A lone aspartate is the only acidic residue in this site on a bacterial CHRD domain-containing protein, a surface formed largely by loops rich in glycine, alanine and proline. The binder is a 65-residue minibinder that meets it with two helices. All structures and outcomes here come from computational prediction, and none has been measured.

Target sequence: MRPTLVLAMVAVTAAAMTASSATADQRDANALHETLSGYQEDPAAVSTAATGRFHVKIDDSAQEIRYELSYSSLIGTITQAHIHFGGKAQSGGVSVFLCTNLGNGPAGTQLCPAAPATITGTIRPVDVIGPNAQGIAPGQFDELVAAVNAGATYVNVHTSQFPGGEIRAQLGHSH

Starting binder sequence: MVTDKELQAAIDINRALTGFADSADGEIGQIAHDEGNTELAAELSKIIYDLRQSLNRLRDFIHSQ

Predicted structure:
Amino acid sequence: MRPTLVLAMVAVTAAAMTASSATADQRDANALHETLSGYQEDPAAVSTAATGRFHVKIDDSAQEIRYELSYSSLIGTITQAHIHFGGKAQSGGVSVFLCTNLGNGPAGTQLCPAAPATITGTIRPVDVIGPNAQGIAPGQFDELVAAVNAGATYVNVHTSQFPGGEIRAQLGHSH
Amino acid sequence: MVTDKELQAAIDINRALTGFADSADGEIGQIAHDEGNTELAAELSKIIYDLRQSLNRLRDFIHSQ
């Protein structure tokens, strides 16, 4: 009779090594840091001294994206800021309102303070408004996260001088 | 043929209409989320999507100049 114990010890060792690798990859995928500039604007670059930073932490199990947006030296007065579903140099539909001064966001959307400013918030499924015609229905948080991870979203700050956006950054490591 | 002034006008038109489309997406979100009329919001979303596709085509024209 040969003991069955030898196979069990090999399986335990392999599982431990894969767990460590998965943890490291997940942390890199869940945090994003982007610098907004006018050079990234659509349809043409905007020459502005304005800059911004956008930090997000994605928590899939909690169904939350925590964010911090800062902006300074805007030429125009800030009107709104969003996450859009679109690639580099494209106009994509709005997925999330980060702030608005126009009364046009979902109920509870915060105001945009005058530059220089930093705002924070938490995006939950109820905060995802679309864009439905691009295949993200209202409330589809997992579709938004997939789009972010695919590099198919951007953050944009809109001002009175540049209603289409003054500063912009693609989200994700593939930008 | 396109002059610098004419090209700047095309850029300005694109920027203004893009800003309008972004504001409209917010109102569409209110219709779906706050008022519960998802059928109307879906129809308006299609209209705004078509506008964005036209603006993306205008961008391509601008870049070709």

Each mutant carries replacements in the binder and is compared with the best design so far, from which it is made.

## Mutant 1: R15H

In the presence of R15H, predicted binding to the target is diminished. On helix 1, R15 lies against target P43 and F162 and hydrogen-bonds to the A45 backbone. Histidine gives up P43 and A45 and settles against target residues 162–164. Its short, rigid side chain may fit less well than a flexible one. The starting design is retained.

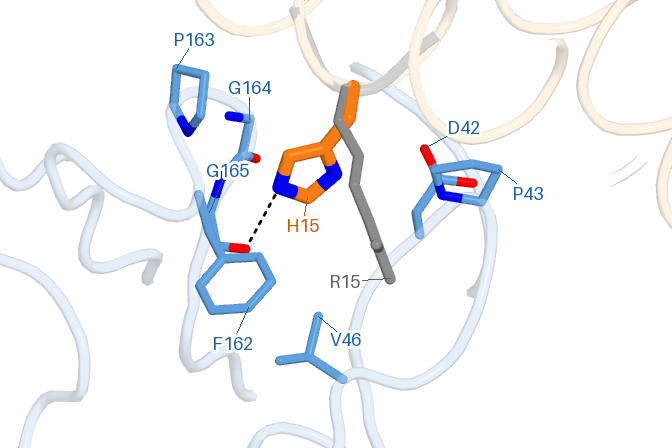
R15H near target P43, F162, P163 and G164, with the old side chain gray, the new one orange and target residues blue. Each close-up shows one of several predicted models, with close polar atoms joined by dashes; the text goes by what most predictions agree on, which may be fewer bonds.

## Mutant 2: Q30R and H33L

Together, Q30R and H33L raise predicted affinity. On helix 1, position 30 trades hydrogen bonds to the target G103 and G105 backbone for packing along G105 and P106, while position 33 moves from target V126 to I129 and P138. Binder D22 also shifts, from target H84 and H158 to H82 and V94. Leucine plausibly suits its nonpolar neighbors, although neither replacement is isolated. Both are carried forward.

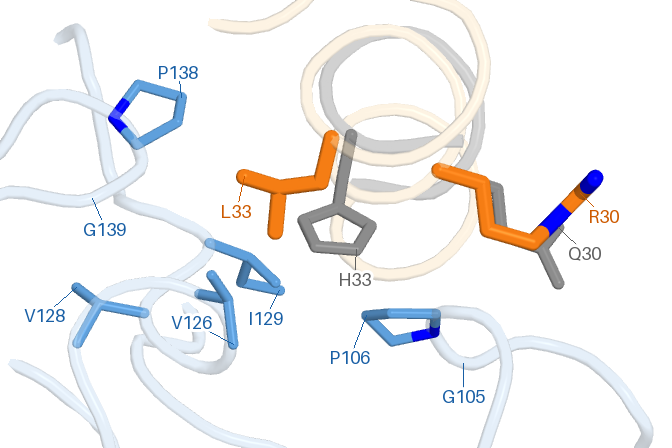
Q30R and H33L with target G105, P106, V126, I129 and P138.

## Mutant 3: D25G and R30L

The D25G/R30L mutant's computed affinity decreases sharply. Glycine removes the helix 1 side chain that rests on target V94 and hydrogen-bonds to its backbone, whereas L30 preserves the packing with target G105 and P106. The lost V94 contact and glycine's tendency to loosen helices are likely causes, though the replacements are not separated. Neither is kept.

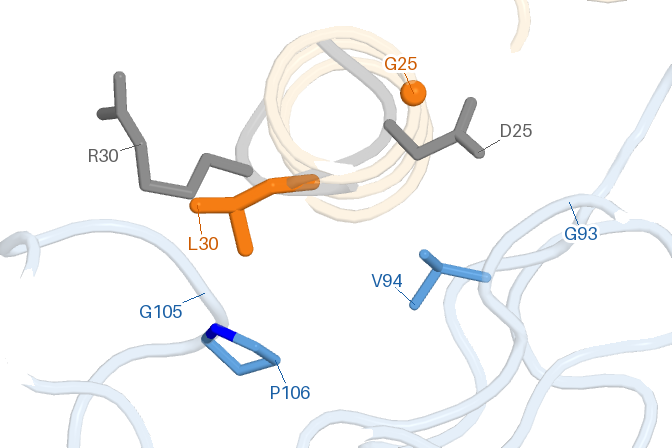
D25G and R30L with target G93, V94, G105 and P106.

## Mutant 4: R59W

Once R59W is introduced, the modelled interaction weakens greatly. R59, on helix 2, forms a salt bridge with target D42, the site's lone aspartate, and a hydrogen bond to the target A89 backbone. Tryptophan covers the same patch and bonds to the target P43 backbone, but bulk apparently cannot substitute for the charge pair. Arginine stays.

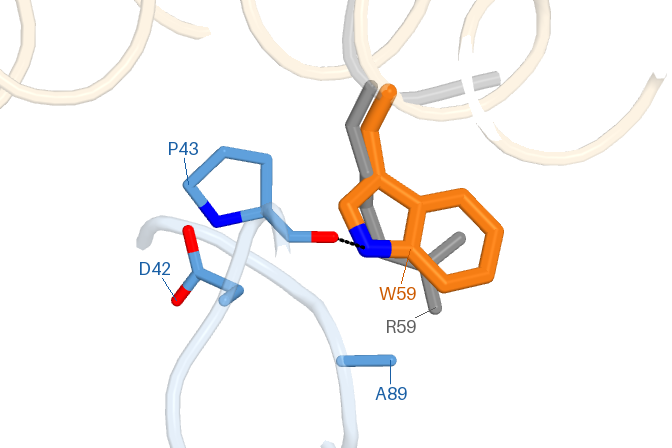
R59W beside target D42, P43 and A89.

## Mutant 5: R15S, D22T and Y49F

R15S, D22T and Y49F are predicted to render the binder less potent at binding the target. S15 no longer reaches target F162, T22 sits against target H84 and H158 instead of H82 and V94, and F49 keeps the contacts of tyrosine. This points tentatively to the helix 1 replacements, and the set is discarded.

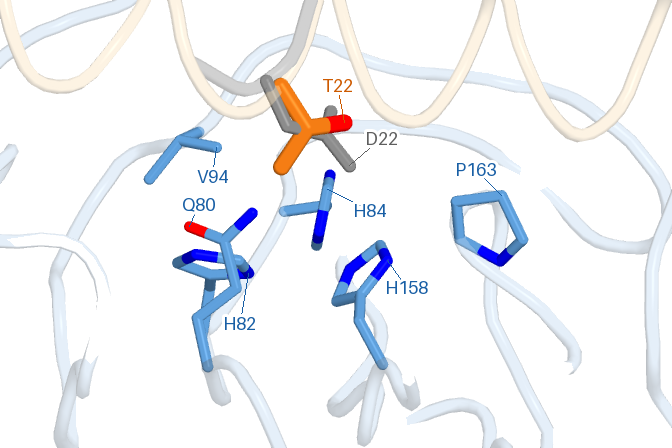
D22T among target H82, H84, V94 and H158.

## Mutant 6: R52K

With R52K on the binder, expected affinity decreases relative to the best design so far. Lysine preserves this helix 2 position's packing against target G92 and G93 and its bond to the G92 backbone, but loses the hydrogen bond to target S91. Arginine's branched guanidinium group probably bridges partners that a single amine cannot, and R52 remains.

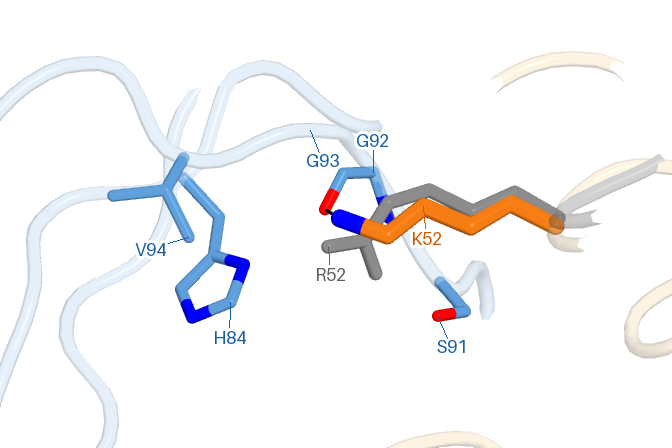
R52K alongside target S91, G92 and G93.

## Mutant 7: D34E

In the presence of D34E, modelled binding appears enhanced. Either acid at this helix 1 position touches target A107 and hydrogen-bonds to its backbone, so the contacts do not explain the gain. The extra methylene may allow a more relaxed bond geometry. E34 joins the best design so far.

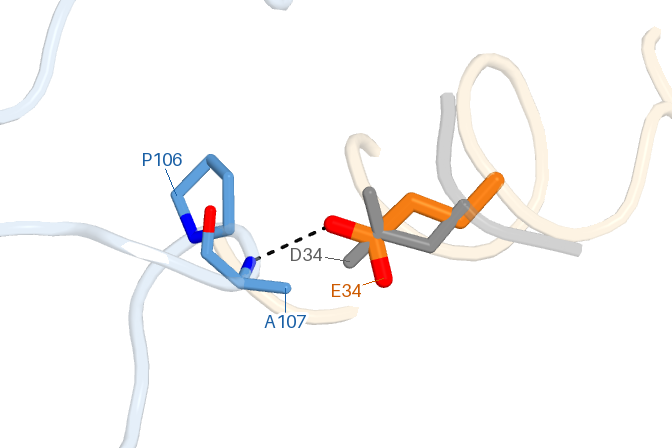
D34E next to target P106 and A107.

## Mutant 8: H63Q

H63Q leaves this binder's predicted affinity essentially unchanged. Near the end of helix 2, glutamine makes the same hydrogen bond to the target P43 backbone as histidine, consistent with polar groups of similar reach. The replacement is not adopted at this step.

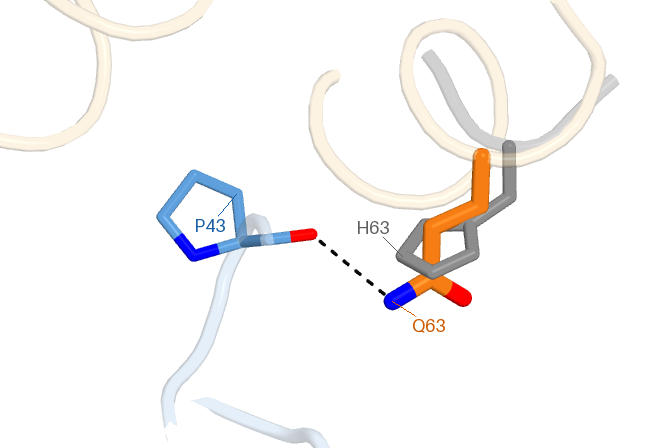
H63Q beside target P43.

## Mutant 9: Y49F

The Y49F mutant's computed affinity is approximately maintained. Both rings extend from helix 2 to rest against target A133 and Q134, so the hydroxyl seems dispensable. This supports attributing the decline in mutant 5 to its other replacements. Y49 is retained.

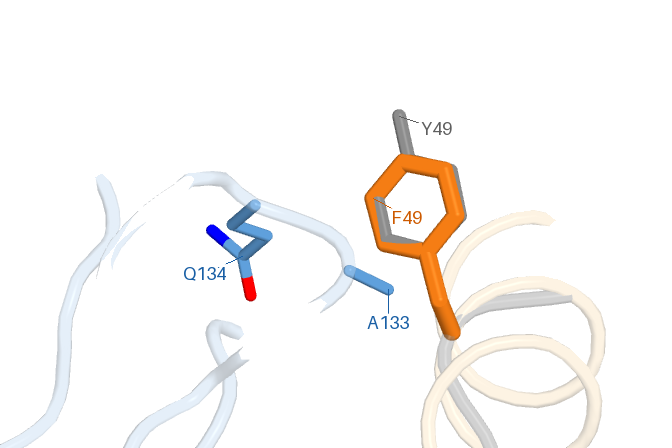
Y49F against target A133 and Q134.

## Mutant 10: A10L, G19A and H63Q

Once A10L, G19A and H63Q are introduced, the predicted interaction strengthens. On helix 1, A19 places a methyl group against target P163, which glycine only grazes. Position 10 makes no lasting target contact before or after, and Q63 conserves the bond to the target P43 backbone. Since H63Q alone is neutral, added packing or helix stabilization by A19 is a reasonable explanation, though L10 may contribute indirectly. All three are carried forward.

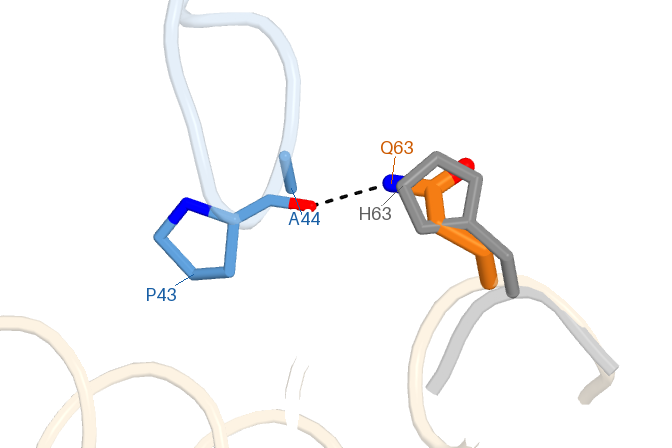
H63Q with target P43 and A44.

## Mutant 11: L10A, R30M and E34D

L10A, R30M and E34D are expected to make the binder less potent at binding. In the best design so far, R30 hydrogen-bonds to the backbone of target N104 and G105; methionine lies along this loop but cannot donate such bonds. D34 loses the bond to target A107, and position 10 remains off the interface. Either polar loss could account for the decline, and none of the replacements is kept.

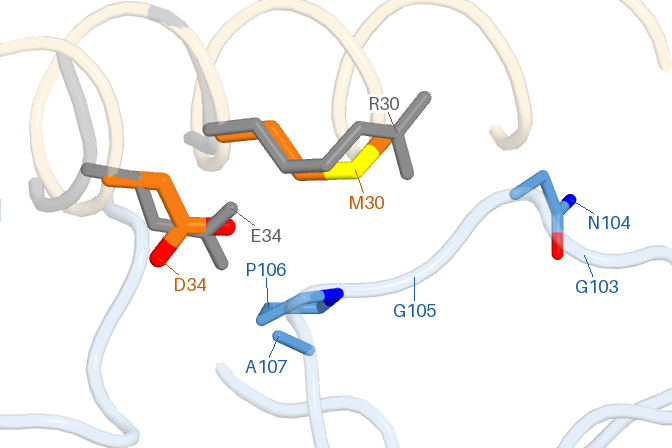
R30M and E34D along the target loop from G103 to A107.

## Mutant 12: R30H and Q63I

With R30H and Q63I, predicted affinity falls below that of the best design so far. Histidine, shorter than arginine, has no persistent contact with the target N104–P106 loop. Isoleucine lacks a polar group for the target P43 backbone and only brushes that residue. Both losses may matter, and the pair is dropped.

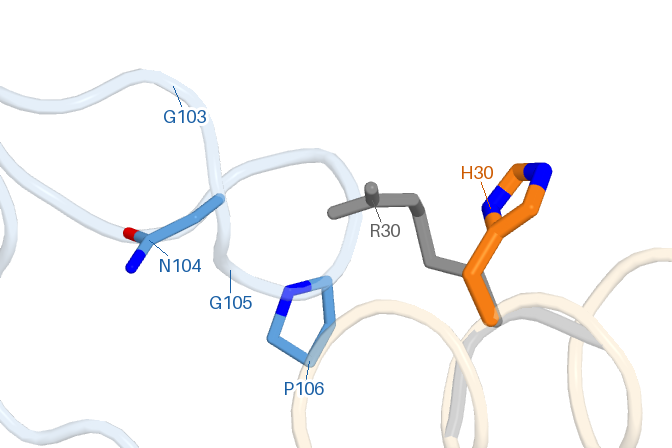
R30H with target G103, N104, G105 and P106.

## Mutant 13: E27Y and Y49L

In the presence of E27Y and Y49L, computed binding appears largely unaffected. On helix 1, Y27 leans on target N104, which glutamate scarcely reaches, while binder R30 moves a backbone bond from target N104 to G103 and leaves P106. L49 still covers target A133 and Q134, suggesting that a ring is unnecessary there, although opposing effects could cancel. Neither is adopted.

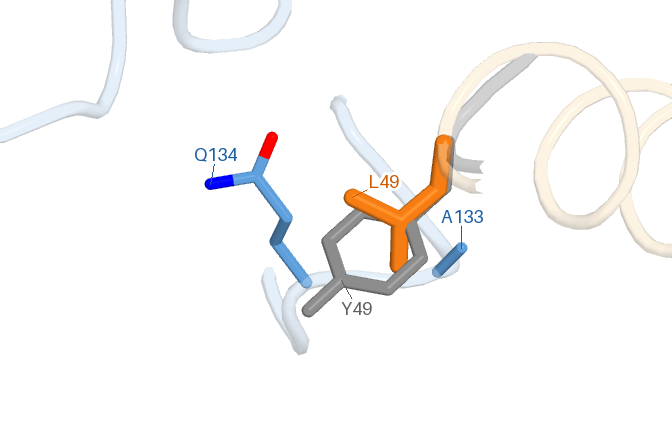
Y49L against target A133 and Q134.

## Mutant 14: T18Y, A19T and S45Y

Together, T18Y, A19T and S45Y lower predicted affinity severely. The original small residues sit close to the target: T18 at G164, A19 at P163, and S45, on helix 2, at the N132 and A133 backbone. The mutant cannot be placed reliably, so its contacts are unknown. Crowding by larger side chains is plausible but cannot be assigned to any one of them. The set is discarded.

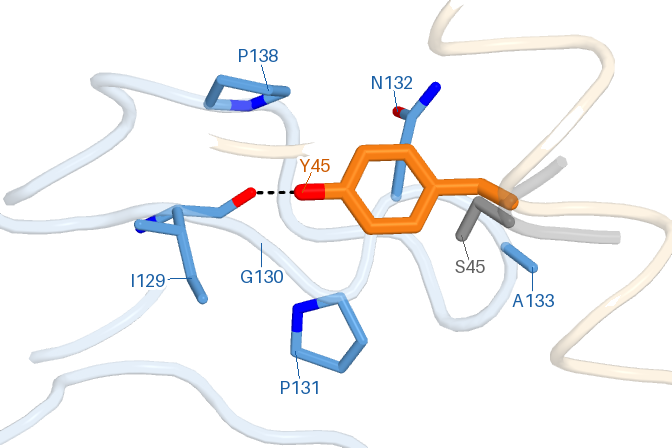
S45Y with target I129, P131, N132 and A133.

## Mutant 15: R15Q and D22N

The R15Q/D22N mutant's modelled affinity is roughly maintained. Q15 lies along target F162, P163 and G164 as arginine does and adds hydrogen bonding to the G164 backbone. N22 keeps the packing with target H82 and V94. Shape may therefore matter more than charge at these positions. R15 and D22 stay.

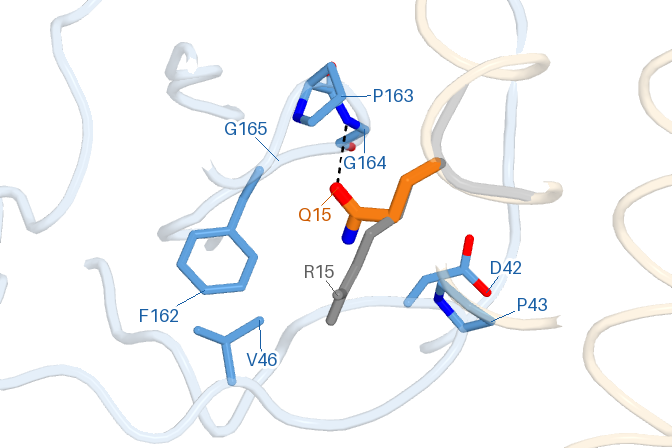
R15Q near target P43, F162, P163 and G164.

## Mutant 16: E34D and Q63K

Once E34D and Q63K are introduced, the computed interaction weakens. D34 still bonds to the target A107 backbone, but K63 loses the bond to target P43 and hardly meets that residue. Mutant 7 already favors glutamate at position 34, so both replacements may contribute. Neither is kept.

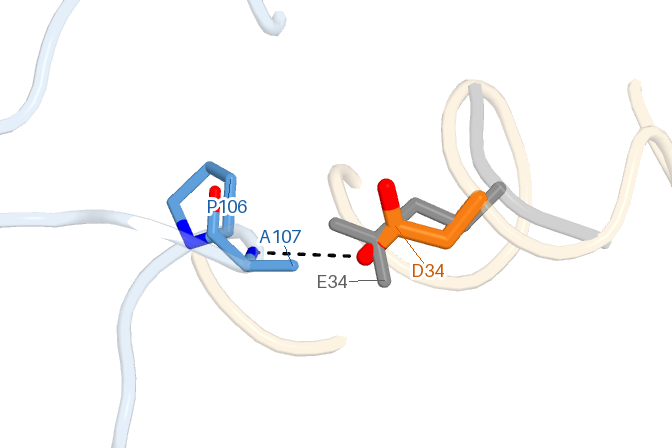
E34D next to target P106 and A107.

## Mutant 17: S45D

With S45D on the binder, predicted affinity about matches that of the best design so far. Aspartate preserves serine's hydrogen bonds to the target N132 and A133 backbone and adds packing against N132, without evident benefit. Either compact polar residue seems acceptable, and S45 is retained.

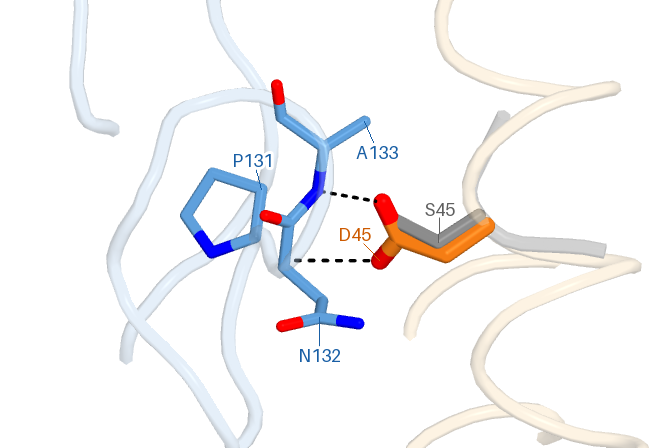
S45D beside target P131, N132 and A133.

## Mutant 18: N14F and D22G

N14F and D22G are predicted to render the binder far less potent at binding. On helix 1, F14 keeps asparagine's contact with target P43 and also meets D42. G22 gives up the packing with target H82 and V94, only skimming V94 and F97. A gap and a more flexible helix are plausible causes, though a nonpolar ring beside the target's aspartate may also be costly. Neither is carried forward.

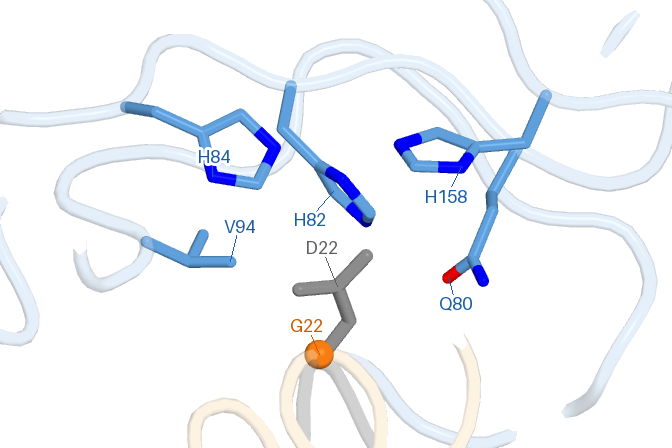
D22G among target Q80, H82, H84, V94 and H158.

## Final design and target preferences

The overall best design is mutant 10, which differs from the start by A10L, G19A, Q30R, H33L, D34E and H63Q. Its predicted binding is far better than that of the starting design, and its interface is modelled with confidence.

Final binder sequence: MVTDKELQALIDINRALTAFADSADGEIGRIALEEGNTELAAELSKIIYDLRQSLNRLRDFIQSQ

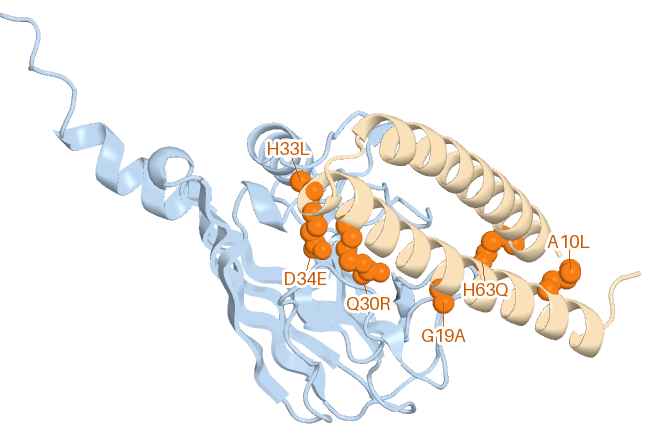
The final complex, with the target pale blue, the binder pale orange and side chains that differ from the start as orange spheres.

The predictions favor a binder that hydrogen-bonds to the target's exposed loop backbone and fits closely against its prolines. On helix 2, single replacements support arginine at position 59, paired with target D42, and at position 52, spanning target S91 and G92. Position 63 accepts glutamine or histidine for the target P43 backbone, position 45 accepts serine or aspartate, and position 49 tolerates tyrosine, phenylalanine and apparently leucine.

On helix 1, glutamate is favored over aspartate at position 34, facing target A107, and arginine over histidine at position 15, where glutamine also seems to serve. Combined replacements suggest arginine at position 30 for the target N104–P106 loop, leucine at 33 for target I129 and P138, and alanine at 19 for target P163. Around target V94, they suggest aspartate or asparagine at binder position 22 and aspartate at 25.

The predictions disfavor losing either helix 2 arginine. With less certainty about individual causes, they also disfavor glycine at binder positions 22 or 25, isoleucine or lysine at 63, and enlarging positions 18, 19 and 45 together.